The target is cytochrome c oxidase assembly protein subunit 17 from Agaricomycotina.

Target sequence: MVSLVANSSQVSSPATTLPPRPTSSSPDATAKEVNPLNPNNLKPCCACPETKQARDDCFIKSAPGEGETNCRDFIEAHKACMRGYGFKV

Starting antibody Fv, numbered sequentially along each chain: VH: EVQLVQSGAEVKKPGESLKISCKGSGYFLFDYYIAWVRQMPGKGLEWMGMIEIDEPDARYSPSFQGQVTISADKSITTAYLQWSSLKASDTAMYYCARALSTYFYDLLYWGQGTLVTVSS VL: DIVMTQTPLSSPVTLGQPASISCRSSQSLVDSKGTQLLSWLQQRPGQPPRLLIYKASIPASGVPDRFSGSGAGTDFTLKISRVEAEDVGVYYCMQGLEDQPTFGGGTKVEIK

Predicted structure:
Amino acid sequence: MVSLVANSSQVSSPATTLPPRPTSSSPDATAKEVNPLNPNNLKPCCACPETKQARDDCFIKSAPGEGETNCRDFIEAHKACMRGYGFKV
Amino acid sequence: EVQLVQSGAEVKKPGESLKISCKGSGYFLFDYYIAWVRQMPGKGLEWMGMIEIDEPDARYSPSFQGQVTISADKSITTAYLQWSSLKASDTAMYYCARALSTYFYDLLYWGQGTLVTVSS
Amino acid sequence: DIVMTQTPLSSPVTLGQPASISCRSSQSLVDSKGTQLLSWLQQRPGQPPRLLIYKASIPASGVPDRFSGSGAGTDFTLKISRVEAEDVGVYYCMQGLEDQPTFGGGTKVEIK
Repeated sequence: MVSLVANSSQVSSPATTLPPRPTSSSPDATAKEVNPLNPNNLKPCCACPETKQARDDCFIKSAPGEGETNCRDFIEAHKACMRGYGFKV
Repeated sequence: EVQLVQSGAEVKKPGESLKISCKGSGYFLFDYYIAWVRQMPGKGLEWMGMIEIDEPDARYSPSFQGQVTISADKSITTAYLQWSSLKASDTAMYYCARALSTYFYDLLYWGQGTLVTVSS
Repeated sequence: DIVMTQTPLSSPVTLGQPASISCRSSQSLVDSKGTQLLSWLQQRPGQPPRLLIYKASIPASGVPDRFSGSGAGTDFTLKISRVEAEDVGVYYCMQGLEDQPTFGGGTKVEIK
């Protein structure tokens, strides 16, 4: 069973509603098989926009080199969402 | 400790080829873009284009389409900017930057710059 | 393309006095959720640009509180409440609303 559920409650991130930029229309020539977890062949940049924005906003507020520590919960929430698409993160 | 380290300064003649690099280190978000920004001597910043490292898909500003090639090697977390035939007007400082968001308004990390001088 | 216009081009300022930099865009920088997709960059002499303010008004980490951003829609302002010697440089606004950002022409802040 693929773990699709984020296992930690994400800290509320109220400004995660920006529309994703359209990057999913053309499969890369290197993509040889259909991934059932990612049937639209979304790129890593564009899957999971809400958790990505929450993580990125945390990094912008962190001192240089402290983002990995300060933003651990946001990083893990985004990884959990990405794993739901089959990304190896 | 996210860092972008660019290759060293270059002195070239018109017509020569050149490939400069931008290597990332530290935590990589594996879902980010590297942008290239030109700054001609005494001038402002110009967006050249960008590339996603993990599944390379270069996009170019219209002013730079066909003028340069942007590529990446994800195995070493490196983006490249390349000319097949340099012109004197390519003399500039070239920066790489990493966008942290899906909308590219937050260029948080910048490389130190690569000065390219093209003169006969 | 969204055109970004900065004024003034140069702002010579007496040490300790305020500076104010204006940025106007050719179209609104508000996204569908109300976010102002405008950033300010600082470039000190001989250095790469540095993110100063994002989303019009939010300072990046390590930015002194004398820097503040304001504005909405098409009109934005960066203020430095008391200019210090390390504030010398060129300041750029940047829009992030479209696929490709565009920059203002820059405003040089210098001590007179």

Every structure and binding outcome here is predicted by computation, and none is measured.

What does heavy Y27->I/L29->E with light S32->I do, when only heavy Y27 has steady contacts, with target F59, E68 and I75? Predicted binding is about the same, so the starting design remains the baseline. The variant cannot be placed reliably on the target, which leaves the tyrosine's value unsettled.

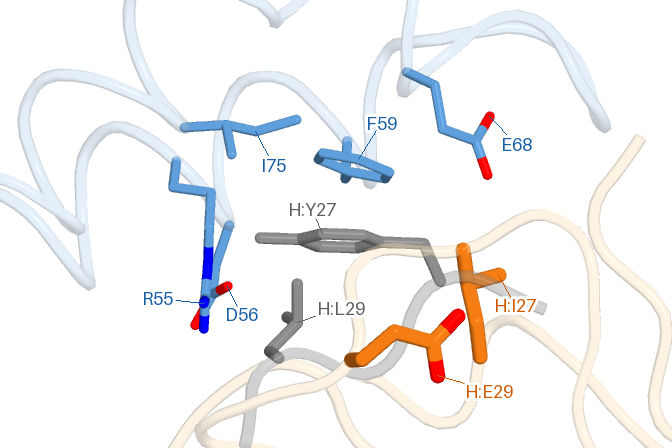
Heavy Y27->I/L29->E near target F59, E68 and I75, with old side chains gray, new ones orange and target residues blue. Throughout, dashed lines are the polar contacts of just the one model drawn; the text counts only contacts that most of the models share.

How does heavy D54->S/D57->N with light S32->T fare, given that heavy D54 grazes target P44 and heavy D57 forms a salt bridge with target K43? It is predicted to leave binding essentially unchanged, and the baseline stays. Two negative charges disappear, but the pose is too uncertain to show any new contacts.

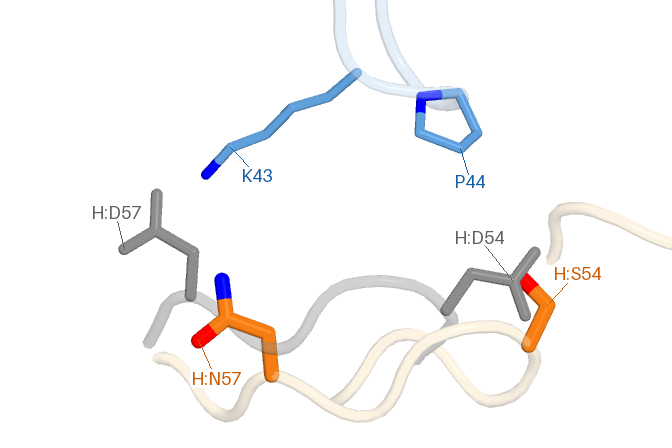
Heavy D54->S/D57->N beside target K43 and P44.

What follows from heavy D54->E with light K33->N/D99->G, where the only contact is heavy D54 brushing target P44? Modelled binding holds level, and the mutations are not kept. The antibody shifts, yet none of the new residues engages the target steadily, suggesting that these positions are peripheral here.

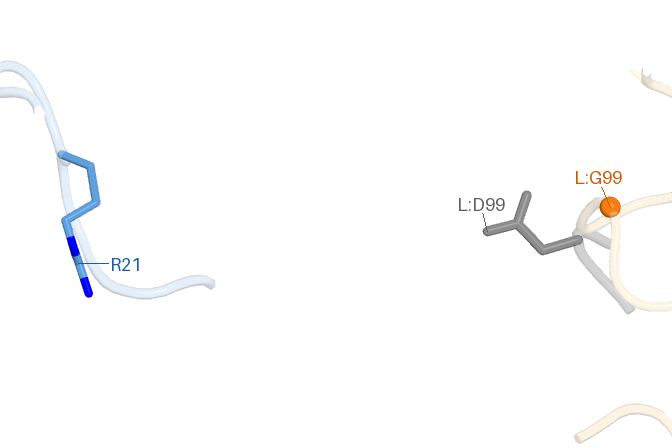
Light D99->G with target R21.

Heavy L29 has no steady partner, heavy L100 rests against target D56, and heavy S101 skims target K52 and D56, so what does heavy L29->F/L100->I/S101->A do? Predicted binding hardly moves, and the baseline stands. The phenylalanine reaches target R55 and F59 and the isoleucine meets target I60, while light S61 stops leaning on target K61. Gains and losses may cancel.

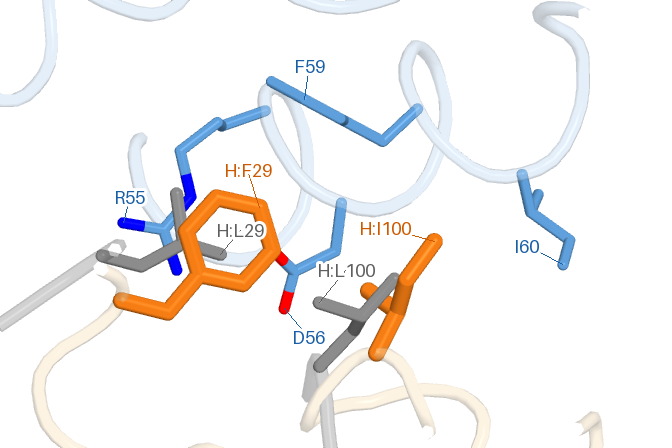
Heavy L29->F/L100->I among target R55, D56, F59 and I60.

What happens when heavy E55->D shortens a side chain lying against target P44? Binding is predicted to stay much as it is, so the glutamate remains. The aspartate finds no steady partner, which suggests that the proline contact contributes little.

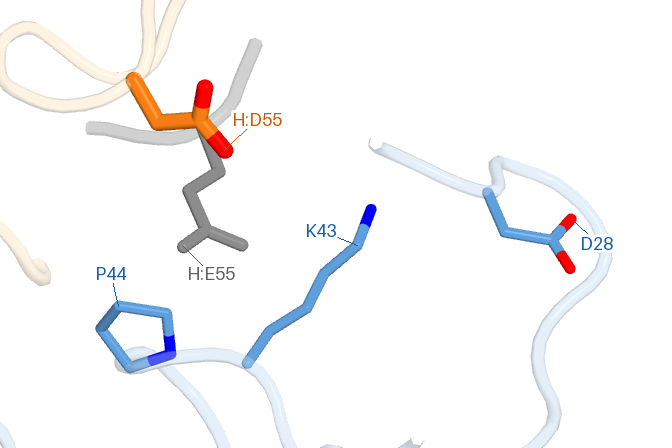
Heavy E55->D with target D28, K43 and P44.

Heavy F30 sits against target M82 and V89, heavy D54 grazes target P44, and light S61 hydrogen-bonds to the target backbone at I60, S62 and A63. What comes of heavy F30->I/D54->V with light S61->D? Computed binding is similar, and the baseline is retained. With no dependable pose, contacts cannot explain the result.

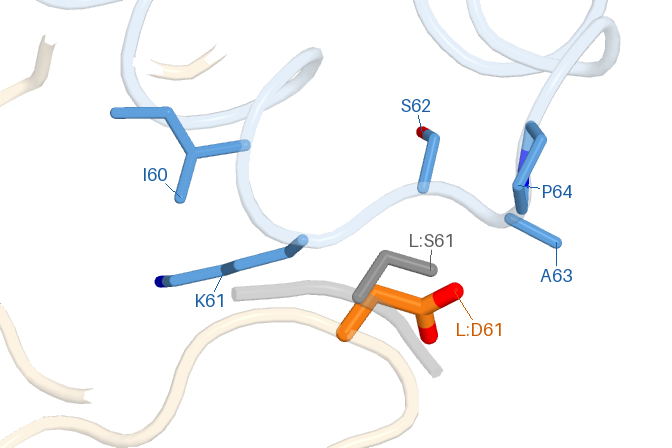
Light S61->D alongside target I60 through P64.

What about heavy L29->P/T102->S with light D99->E, where only heavy T102 reaches the target, brushing C45 and K52? This variant is predicted to bind about as well as the baseline and is set aside. The proline grazes target R55, the serine and glutamate lack steady partners, and heavy F30 picks up target P44, apparently too little to matter.

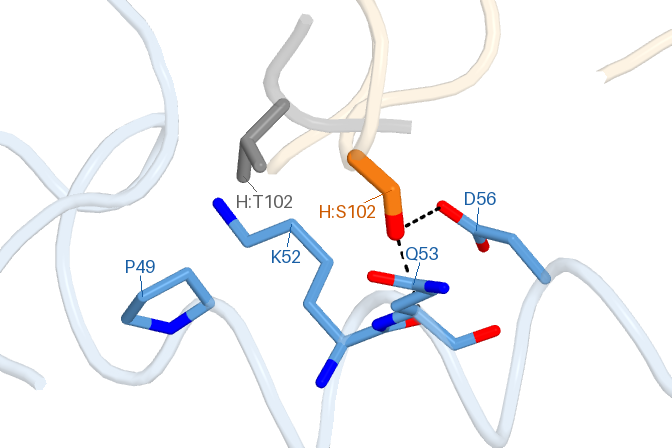
Heavy T102->S near target K52, Q53 and D56, with the old binder overlaid on the new pose.

How does heavy L29->P/F30->I/I53->V fare, when only the phenylalanine has steady partners, target M82 and V89? It is predicted to strengthen binding greatly and becomes the baseline. Heavy I30 nestles among target P44, M82, F87 and V89, the proline grazes target R55, and the valine has no steady contact. In the shifted pose, heavy Y32 meets target R55 and hydrogen-bonds to target D56, while heavy E55 leaves target P44.

Proline restricts a loop's backbone and may help present the branched isoleucine to this hydrophobic patch. Both mutations have appeared separately in neutral variants, however, and the valine is never tested alone, so credit belongs to the combination.

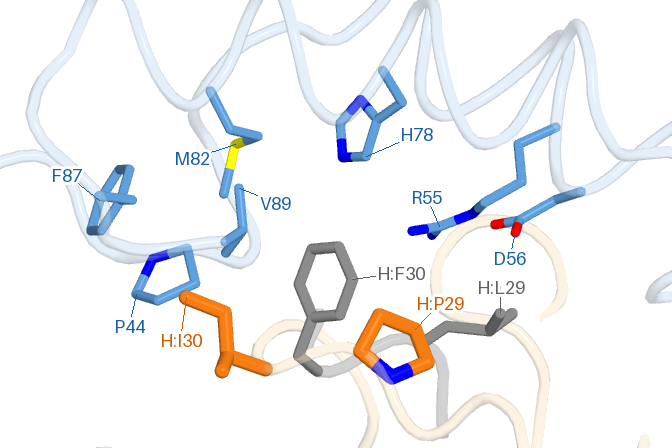
Heavy L29->P/F30->I with target P44, R55, M82, F87 and V89.

Heavy E52 now skims target K43 and P44, heavy R59 has no steady partner, and light S61 hydrogen-bonds to the target backbone from K61 to A63. What does heavy E52->V/R59->M with light S61->Q do? Binding is predicted to weaken, and the variant is dropped. The valine only brushes target C45 and the methionine stays unengaged. The glutamine touches target S62 and A63 without the serine's hydrogen bonds, and heavy I30 loses target F87; either loss could contribute.

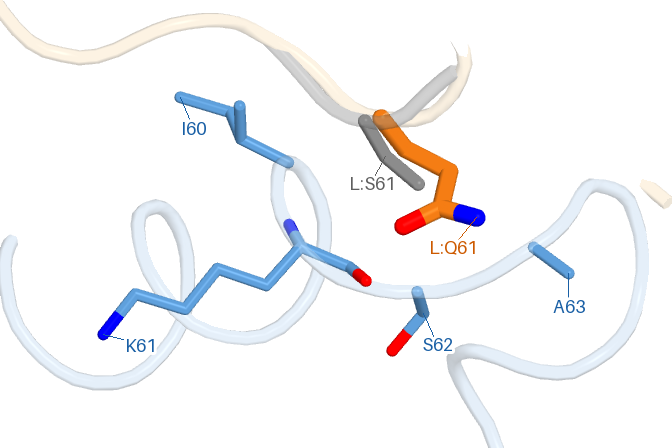
Light S61->Q near target I60 through A63, with the old binder overlaid on the new pose.

What if heavy E52->F alone replaces that glutamate at the edge of target K43 and P44? The mutation is predicted to strengthen binding and joins the baseline. The ring lies against target R21, plausibly because an aromatic face suits arginine's flat, charged end, a pairing valine cannot offer. The gain comes even though heavy I30 slips away from target M82, F87 and V89.

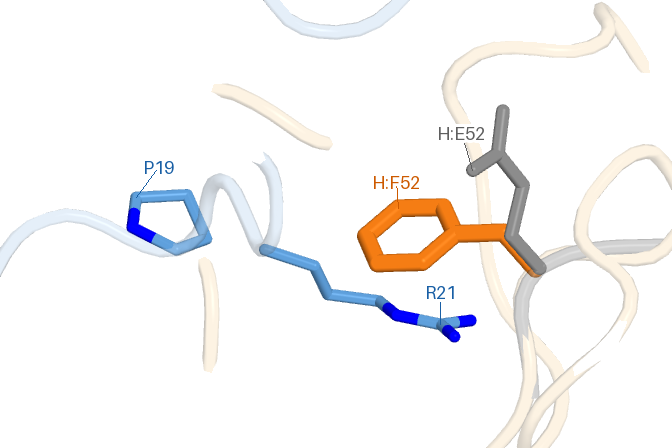
Heavy E52->F with target P19 and R21, the old binder superimposed on the new pose.

Heavy Y32 hydrogen-bonds to target R55 and D56, heavy D57 has no steady contact, and heavy L100 lies against target D56, F59 and I60. How does heavy Y32->R/D57->G/L100->K turn out? It is predicted to weaken binding sharply and is discarded. No reliable pose emerges, but positive charges beside target R55 and the hydrophobic F59 and I60 are plausible liabilities.

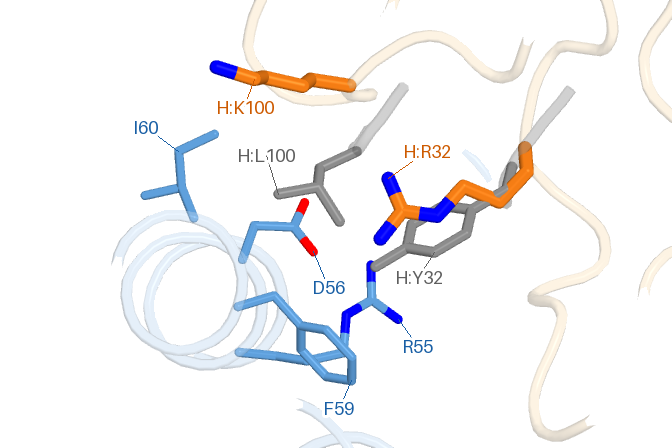
Heavy Y32->R/L100->K near target R55, D56, F59 and I60, with the variant overlaid on the earlier pose.

Heavy R59 touches target P20 and R21, heavy T102 hydrogen-bonds to target D56, and heavy Y103 covers target D56, D57 and I60, hydrogen-bonding to D57. What results from heavy R59->L/T102->Y/Y103->R? Predicted binding weakens greatly, so the baseline holds. The leucine and arginine have no steady partners, and the new tyrosine merely grazes target K52. Losing hydrogen bonds to both target aspartates probably hurts, and an opposite charge does not guarantee a salt bridge.

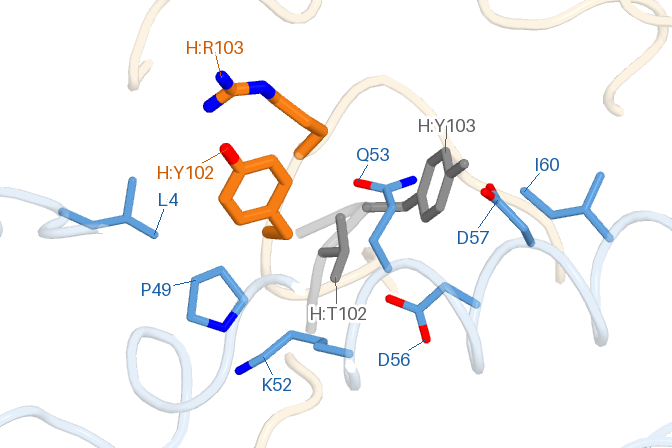
Heavy T102->Y/Y103->R among target K52, D56, D57 and I60.

What does heavy Y32->F/Y103->D with light E98->A do, replacing the tyrosines that bond to target R55, D56 and D57, plus an unengaged glutamate? The variant is predicted to weaken binding severely and is not kept. Phenylalanine still touches target R55 but has no hydroxyl for hydrogen bonding, and neither other new residue contacts the target steadily. Target D56 and D57 may repel the aspartate, though its effect is not isolated.

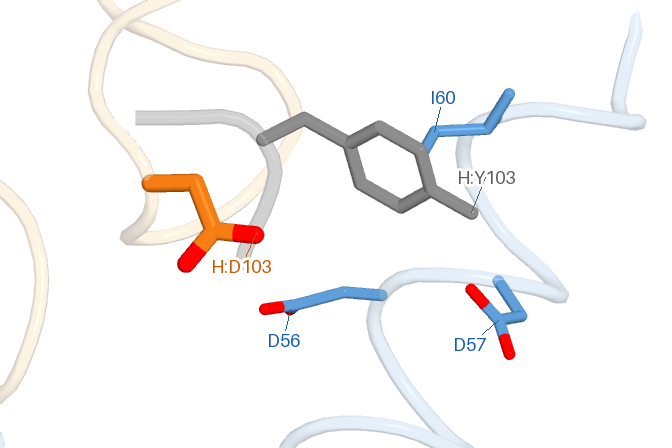
Heavy Y103->D with target D56, D57 and I60.

Heavy Y27 now rests against target R55, F59, E68 and I75 and hydrogen-bonds to R55, so what does heavy Y27->V do alone? Binding is predicted to weaken greatly, and the tyrosine stays. Valine retains only the backbone hydrogen bond to target E68, probably because it is too short to span this surface and lacks a hydroxyl.

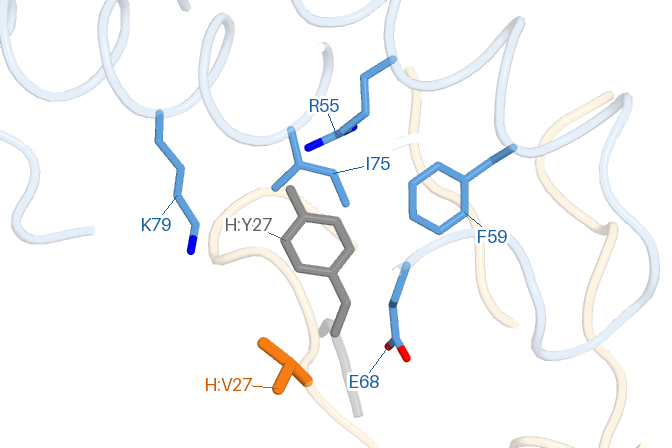
Heavy Y27->V among target R55, F59, E68 and I75.

How about heavy Y27->I/D57->W with light D99->W, which changes the same tyrosine and two aspartates without steady partners? This is predicted to weaken binding substantially and is rejected. The pose is uncertain, but losing the ring is a reasonable suspect. The earlier neutral variant with heavy Y27->I comes from the starting design, which may have less to lose.

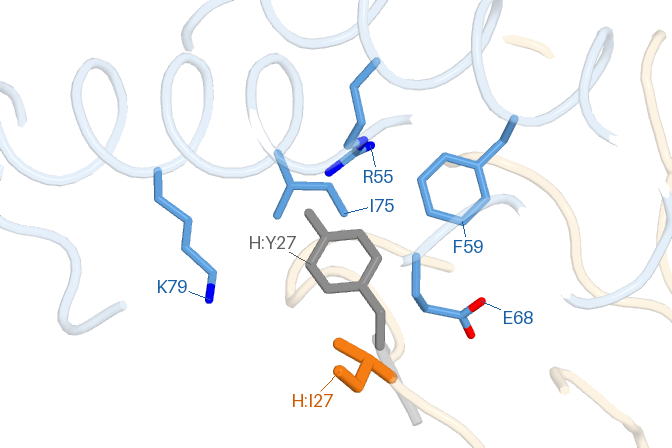
Heavy Y27->I beside target R55, F59, E68 and I75.

What happens with heavy Y27->R/Y32->V/T102->V, where the old residues share hydrogen bonds to target R55 and D56? A large weakening of binding is predicted, leaving the baseline in place. There is no trustworthy pose to inspect, although removing three hydroxyls and putting a positive charge near target R55 could both be costly.

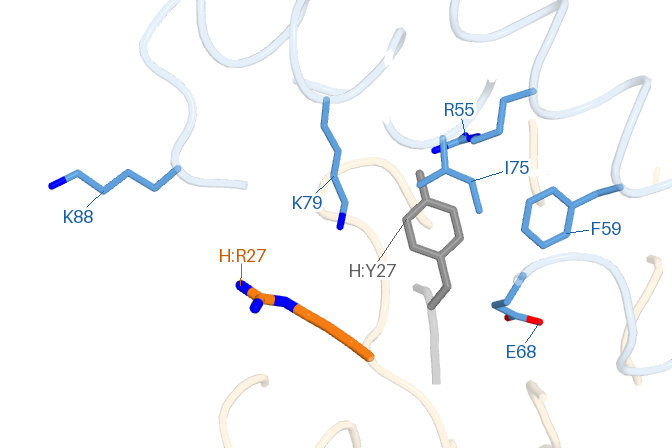
Heavy Y27->R near target R55, F59, E68 and I75.

Heavy S101 hydrogen-bonds to target K52, heavy T102 engages target Q53 and D56, and light A60 has no steady contact. What does heavy S101->D/T102->S with light A60->L bring? It is predicted to strengthen binding and becomes the baseline. The aspartate forms a salt bridge with target K52, the serine preserves the threonine's contacts, and the leucine reaches target I60.

Heavy D31 also moves its salt bridge from target R55 to K52 and escapes the like charge of target D56. Better charge pairing and added hydrophobic contact probably help, but their shares cannot be separated.

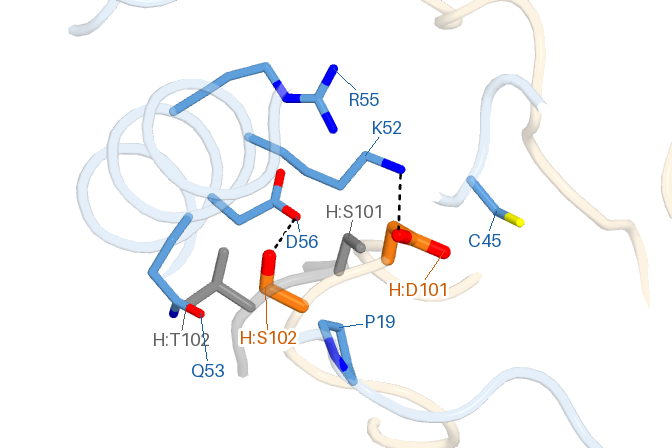
Heavy S101->D/T102->S with target K52, Q53, R55 and D56.

What does heavy Y105->D do at a position with no steady target contact? It is predicted to weaken binding greatly and is not adopted. The aspartate has no steady partner either, though the pose shifts and heavy P29 leaves target R55. Direct contacts do not explain the loss; the tyrosine may support its loop's shape.

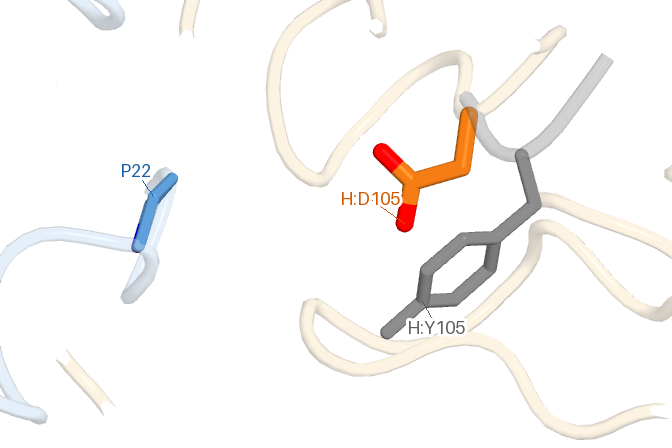
Heavy Y105->D with target P22.

The best design overall carries heavy L29->P/F30->I/E52->F/I53->V/S101->D/T102->S and light A60->L. It is predicted to bind far more strongly than the start, with moderate confidence in the modelled interface.

Final sequence: VH: EVQLVQSGAEVKKPGESLKISCKGSGYFPIDYYIAWVRQMPGKGLEWMGMIFVDEPDARYSPSFQGQVTISADKSITTAYLQWSSLKASDTAMYYCARALDSYFYDLLYWGQGTLVTVSS VL: DIVMTQTPLSSPVTLGQPASISCRSSQSLVDSKGTQLLSWLQQRPGQPPRLLIYKASIPLSGVPDRFSGSGAGTDFTLKISRVEAEDVGVYYCMQGLEDQPTFGGGTKVEIK

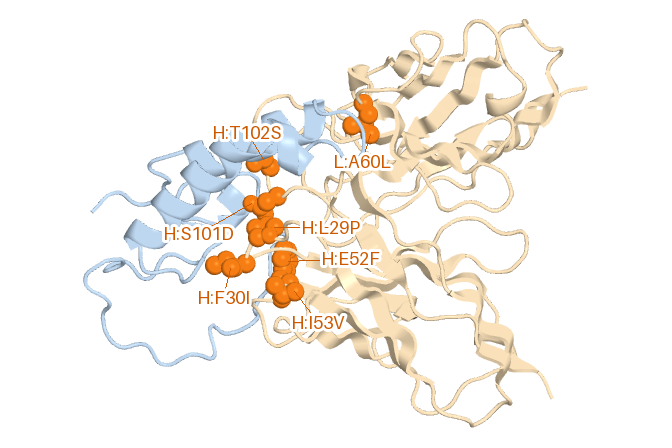
The final complex, with the target pale blue, the binder pale orange and side chains that differ from the start as orange spheres.

The predictions favor a binder that covers this target's hydrophobic patches and pairs with the charges beside them. That means tyrosine at heavy 27 across target R55, F59, E68 and I75, and an aromatic ring at heavy 52 against target R21. Isoleucine at heavy 30, accompanied by heavy P29 and V53, suits target P44, M82, F87 and V89, while leucines at heavy 100 and light 60 meet target I60. Along the target helix, the favored pattern is an acid at heavy 101 for K52, a small hydroxyl side chain at heavy 102 for D56, and tyrosine at heavy 103 for D57 and I60.

Once this interface is in place, the predictions most clearly disfavor shrinking heavy Y27 or putting aspartate at heavy 105, despite that position's lack of target contact. Less directly, combined mutations argue against charges at heavy 32, 100 and 103, bulk at heavy 102, and giving up the hydrogen bonds to target D56 and D57.